Interviewer: The target is a pyridoxamine 5'-phosphate oxidase N-terminal domain-containing protein from Paraoerskovia marina.

Target sequence: MTSQNTDLRDESFLALTTFRRSGEGVATPVWAARDPQVDGALVVVTDLHSGKVKRLRNNPTITLQPCDARGNVRGETVTGTAVVLDGTTPADEATRKAAHAALRKKYGWQARALDLASKFRRKQERTYLRLTLDDGQDATA

Starting nanobody, numbered sequentially: QVQLQESGGGLVQAGGSLRLSCAASGSPVSRATITWYRQAPGKQREWVATMTRRGRTHYASSVEGRFTLSRDNAKNTVYLQMNSLKPEDTAVYYCNLLRGSTQYWGQGTQVTVSS

Structure prediction before any mutation:
Amino acid sequence: MTSQNTDLRDESFLALTTFRRSGEGVATPVWAARDPQVDGALVVVTDLHSGKVKRLRNNPTITLQPCDARGNVRGETVTGTAVVLDGTTPADEATRKAAHAALRKKYGWQARALDLASKFRRKQERTYLRLTLDDGQDATA
Amino acid sequence: QVQLQESGGGLVQAGGSLRLSCAASGSPVSRATITWYRQAPGKQREWVATMTRRGRTHYASSVEGRFTLSRDNAKNTVYLQMNSLKPEDTAVYYCNLLRGSTQYWGQGTQVTVSS
Repeated sequence: MTSQNTDLRDESFLALTTFRRSGEGVATPVWAARDPQVDGALVVVTDLHSGKVKRLRNNPTITLQPCDARGNVRGETVTGTAVVLDGTTPADEATRKAAHAALRKKYGWQARALDLASKFRRKQERTYLRLTLDDGQDATA
Repeated sequence: QVQLQESGGGLVQAGGSLRLSCAASGSPVSRATITWYRQAPGKQREWVATMTRRGRTHYASSVEGRFTLSRDNAKNTVYLQMNSLKPEDTAVYYCNLLRGSTQYWGQGTQVTVSS
């Protein structure tokens, strides 16, 4: 049993593993929120030019595991897939806005602090990922 | 111990078809993510196709529409049906089974497409 959370979707941090062309996994801690448009899915904000985005364009396979803010993993690993939400239609923009709102709702002032820091230091181009999980659960037990 | 055995490779004319098999032991394919990779001589290994535990499939753009994944749970085997083969599909094809955080690899099977 994990300590207080049994649903991956409610964890504060997840270790998201994406895969290089070789098959080598690269894990990074991420913030994730429940997808407001797709039941059971998660949304993640990331840098459009990150290694995660580059890897996912080649191989959509992911794993997720609960972790702390430093990336120390705990609990069971769940497999899934991810898509980069970088389309250019008005519907694609609405999807990104919904993902942003979901993340801001879950992470509150931390999300707003990150917005201010990126504006202050250097421009970051954001995109979002939609994660589809292979665990069959839509809600915590 | 999880083991994977690829089979079904061989020599085929361009435009032809082959079906690769990845037979697993030690883990049900229905509880794993199965991925095919390929590696041509002198090149980096590249992703080809993935079947998720729940049966969803994803394909590299270079093979989409020509390659099809399927699964036979009773035989604990995943298949890669390769149609309309091109010389650039020539490679060793590897099956990868992902269970949790652990990846398992087969030995590979050679596919050669003559022009």

Designer: All structures, and all verdicts on whether an edit helps, harms or preserves binding, are computed rather than measured.

Interviewer: The first trial edits the nanobody with T52->L in CDR2, plus L98->A and G100->S in CDR3. L98 rests against target F19, T63 and T79; the others only graze the target. What happens?

Designer: It ranks lower, so the start remains the reference. L52 meets target G80 and D134, but A98 and S100 make no lasting contact. Removing leucine's hydrophobic bulk may be the cost.

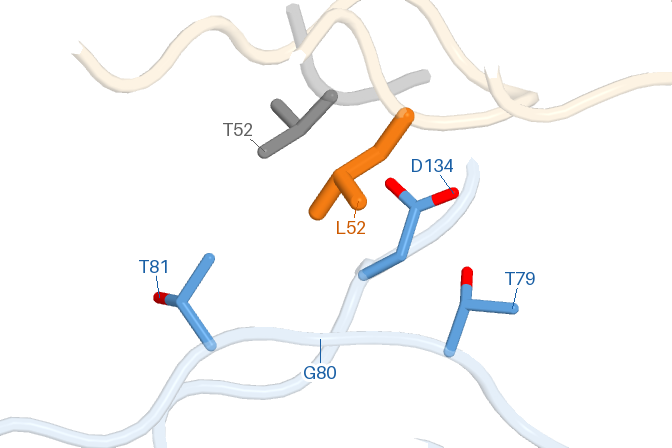
T52->L near target G80 and D134, with the old side chain gray, the new orange and target residues blue. These views use one predicted model apiece and draw its polar contacts as dashes; the text counts only contacts that most of the models share.

Interviewer: What about T50->I, R54->W and Q103->P? T50 hydrogen-bonds to target T61, and R54 touches target D134. Q103 lies against target F19 and bonds to the target's G23 backbone.

Designer: Predicted affinity is far lower, with no reliable placement. Isoleucine and proline cannot make those side-chain hydrogen bonds, which could contribute.

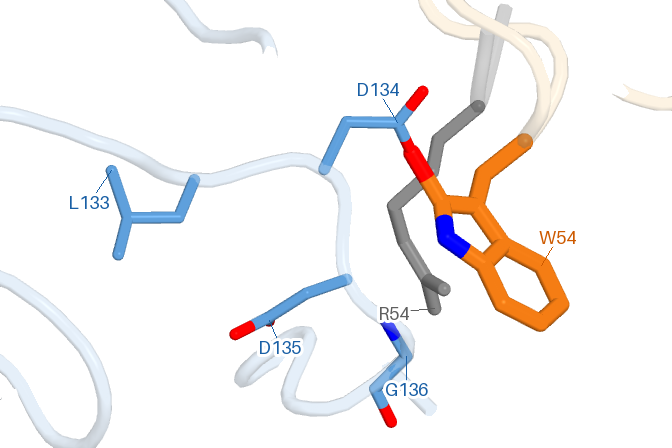
R54->W beside target L133, D134 and D135.

Interviewer: And T50->H alone, replacing that partner of target T61?

Designer: It is superior by the score and becomes the reference. H50 keeps the bond and adds packing against target P60 and T61. Histidine seems to fill the space better while staying polar.

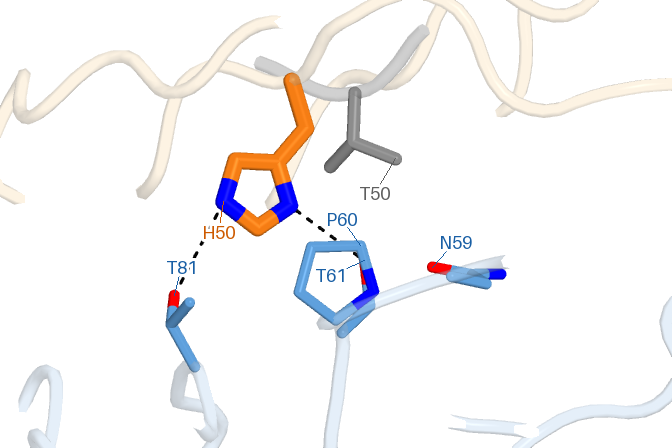
T50->H near target P60, T61 and T81.

Interviewer: Next come T33->M in CDR1, R56->E and T102->S. T33 skims target T61, T79 and D134, R56 brushes target T132, and T102 has no steady partner.

Designer: This ranks higher, and all three carry forward. M33 settles against target T61 and G80, while binder R53 and R54 gain backbone hydrogen bonds to target D134. E56 and S102 make no stable contact, so methionine's reach is a plausible explanation, though not isolated.

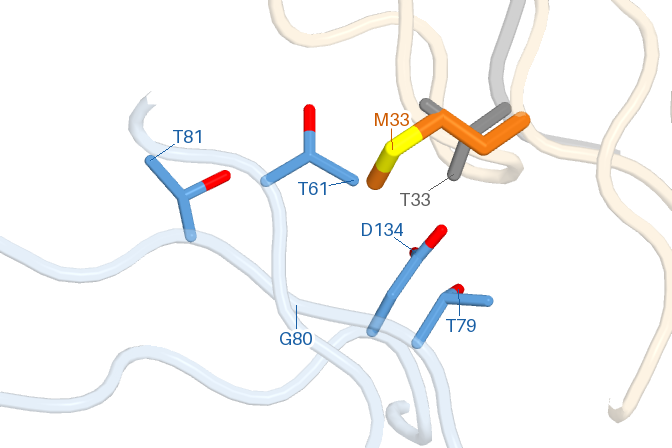
T33->M near target T61, T79 and G80.

Interviewer: How do M33->R, T52->H and R53->K fare? M33 covers target T61 and G80, while T52 and R53 lean on target D134.

Designer: They are predicted to diminish binding sharply, and no dependable pose emerges. Placing a charge where methionine packs may be costly, but any of the edits could be responsible.

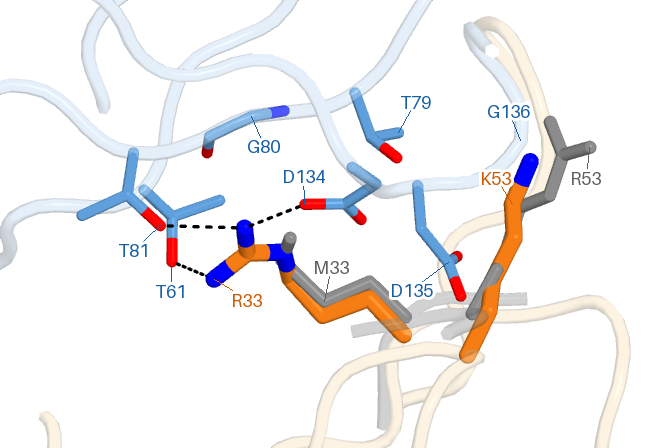
M33->R and R53->K near target T61, G80 and D134.

Interviewer: What of R54->N, where the binder's backbone bonds to target D134?

Designer: Predicted affinity is essentially unchanged, and the reference stands. N54 keeps that bond, suggesting arginine's charge is dispensable here.

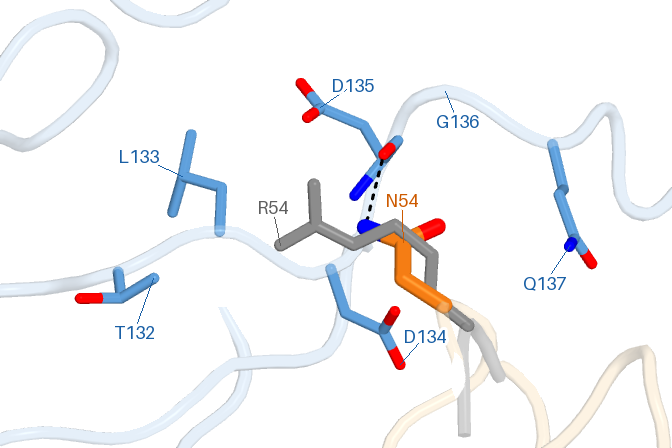
R54->N beside target L133 and D134.

Interviewer: Consider T35->I, H50->G and R53->Y. T35 grazes target T61, and R53 holds target D134. H50 now packs against target P60, T61 and T81, bonding to both threonines.

Designer: The design ranks much lower. I35 touches target T61 and Y53 bonds to the target's backbone from D134 to G136, but G50 loses its grip. Those gains probably cannot replace the histidine.

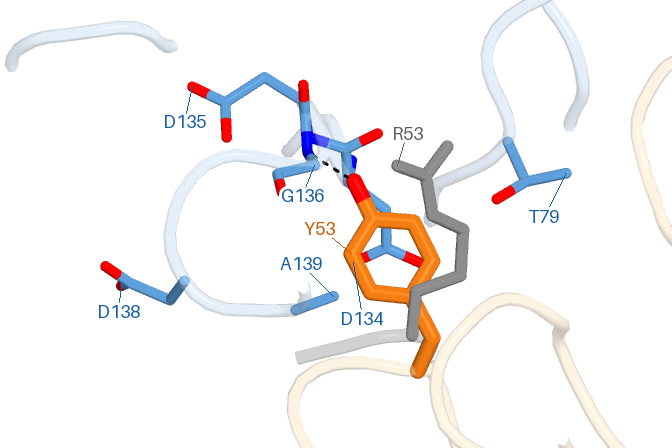
R53->Y near target D134, D135, G136 and A139.

Interviewer: And R31->T, T52->R and Q103->L? R31 has no lasting contact, T52 meets target D134, and Q103 engages target F19 and G23.

Designer: The result is greatly inferior by the score. R52 gains a salt bridge to target D134 and bonds to target T132 and L133. However, binder R53 and R54 lose their backbone bonds, and L103, like T31, has no steady partner. The losses apparently outweigh the charge pairing.

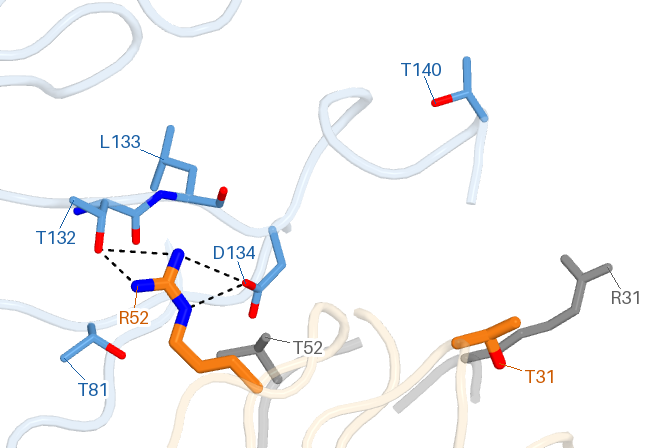
T52->R and R31->T, with target T132, L133, D134 and T140.

Interviewer: Now S30->N, I34->S and L98->I. The CDR1 pair make no steady contact, and L98 currently sits on target T63 and T79.

Designer: Predicted affinity is higher, making this the reference. I98 packs against target F19 and T79, N30 grazes target A139, and S34 stays uninvolved. Framework Y37 and R45 pick up packing on target G23 and S22. Isoleucine's branching may seat the binder better, though the edits share the credit.

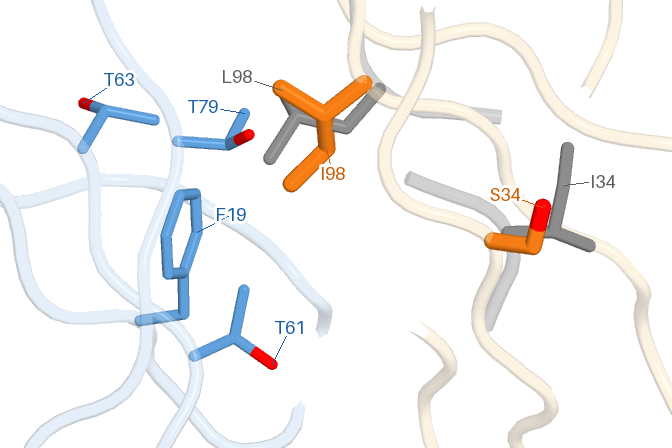
L98->I and I34->S, with target F19, T63 and T79.

Interviewer: Does N30->F matter, given asparagine's light touch on target A139?

Designer: It ranks about level and is not kept. F30 only brushes target T140, so the ring seems to find little to cover.

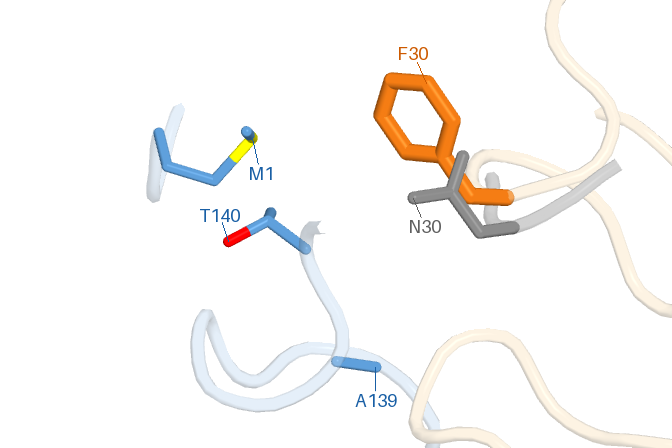
N30->F near target A139 and T140.

Interviewer: Take T52->L, R54->P and G100->I. T52 contacts target D134, R54 now bonds to the target's L133 backbone, and G100 skims target T63 and T77.

Designer: Predicted affinity is much lower. L52 and P54 both touch target D134, and I100 barely reaches target T77. Despite some new polar contacts, the L133 bond and binder R53's backbone bond disappear. Proline, which lacks a backbone NH, may disturb this loop.

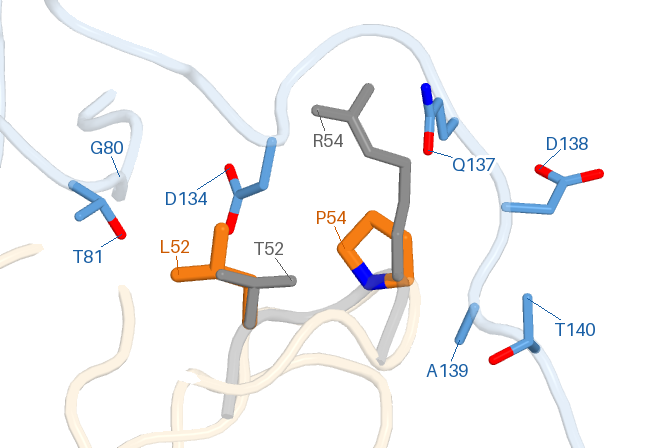
R54->P and T52->L near target G80 and D134.

Interviewer: What about M33->T, S101->T and Q103->N? M33 spans target T61, T79 and G80, S101 grazes target T77, and Q103 reaches target F19 and G23.

Designer: This ranks far lower and yields no trustworthy pose. Shortening both 33 and 103 may pull them away from their partners.

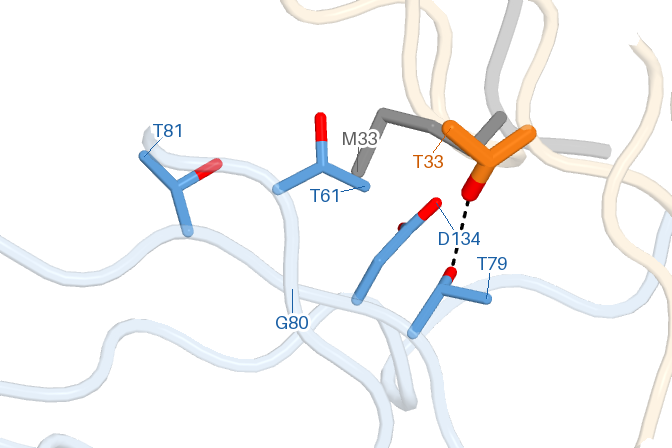
M33->T near target T61, T79 and G80.

Interviewer: Then R31->H, R54->S and I98->F? R31 lacks a steady partner, R54 bonds to target L133, and I98 lies on target F19 and T79.

Designer: They are predicted to diminish binding substantially. H31 remains unengaged and S54 barely meets target D134. F98 adds target T63, but binder M33, Y37 and R45 each lose contact, so the ring may shift the binder.

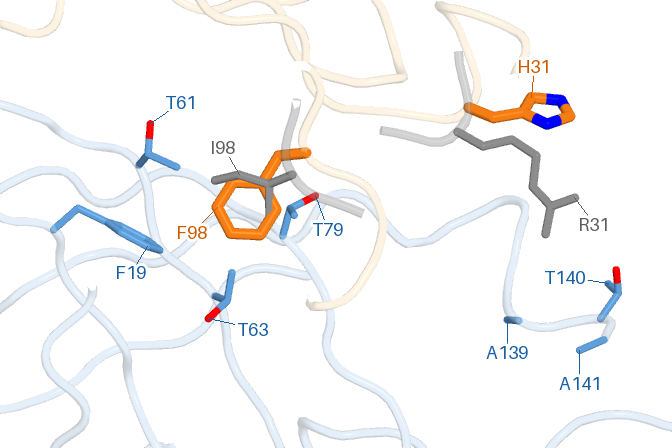
I98->F and R31->H, with target F19, T63, T79 and A139.

Interviewer: How about R54->L, E56->F and Q103->G? R54 bonds to target L133, E56 brushes target T132, and Q103 holds target F19 and G23.

Designer: By the score, it is markedly inferior. L54 makes a backbone bond to target D134, while F56 and G103 have no lasting contacts. Losing glutamine's packing and hydrogen bond is a likely contributor.

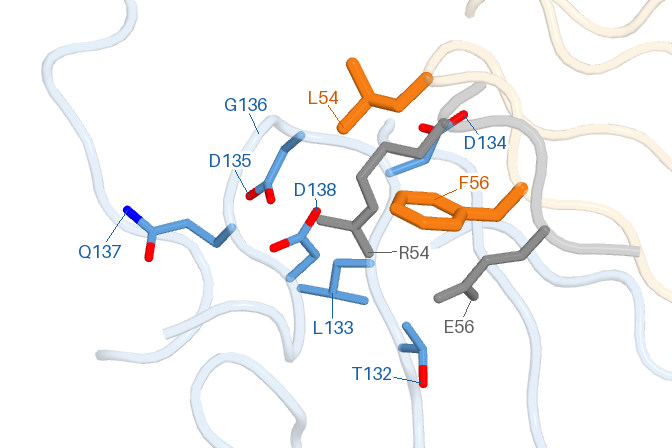
R54->L and E56->F near target T132, L133 and D134.

Interviewer: And M33->Y alone, where methionine covers target T61, T79 and G80?

Designer: Predicted affinity is far lower. Y33 keeps those contacts, reaches target D134 and bonds to target G80 and T81, while binder I98 leaves target T79. The contacts don't explain so large a drop; perhaps the rigid ring crowds the site.

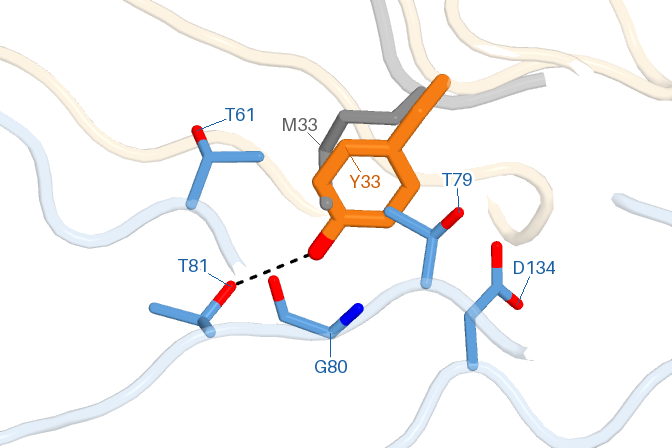
M33->Y near target G80, T81 and D134.

Interviewer: What happens with H50->F, I98->M and Q103->W? H50 bonds to target T61 and T81, I98 and Q103 share target F19, and Q103 also bonds to target G23.

Designer: It ranks much lower, without a credible pose. Phenylalanine cannot supply histidine's hydrogen bonds, though the other edits may also hurt.

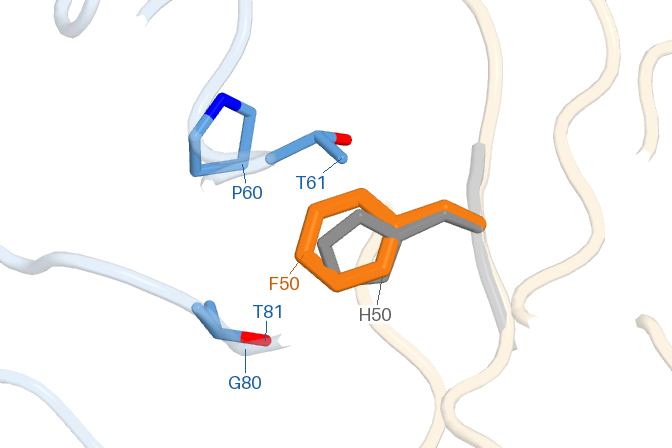
H50->F near target P60, T61 and T81, with the variant laid onto the earlier design's pose.

Interviewer: Which design is best overall?

Designer: The reference carrying S30->N, T33->M, I34->S, T50->H, R56->E, L98->I and T102->S. It ranks far higher than the start, with a confidently predicted interface.

Its sequence is: QVQLQESGGGLVQAGGSLRLSCAASGSPVNRAMSTWYRQAPGKQREWVAHMTRRGETHYASSVEGRFTLSRDNAKNTVYLQMNSLKPEDTAVYYCNLIRGSSQYWGQGTQVTVSS

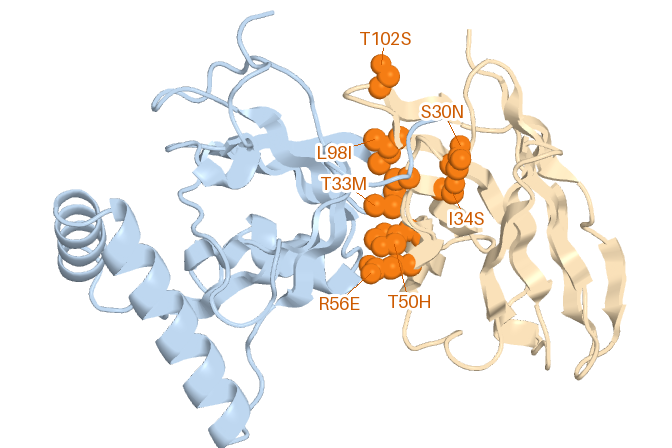
The final complex, with the target pale blue, the binder pale orange and side chains differing from the start as orange spheres.

Interviewer: So what does this target want from a binder?

Designer: The predictions favor moderate-sized side chains against its threonine-rich strands. Histidine at binder 50, the only gain traced to a single edit, both packs and bonds with target T61 and T81. Flexible methionine suits 33, over target T61, T79 and G80, and compact, hydrophobic isoleucine suits 98, against target F19 and T79.

They also favor keeping Q103 against target F19 and G23, and CDR2 positions 52 to 54 close to target L133 and D134, with their backbone bonding intact. Framework Y37, R45 and W47, never edited, support the interface around target S22, G23, N59 and P60. Asparagine is tolerated at 54, and phenylalanine at 30.

Avoid tyrosine at 33. More tentatively, since these edits come in groups, avoid replacing Q103, removing the polar group at 50, enlarging 52, or making 98 tiny or aromatic.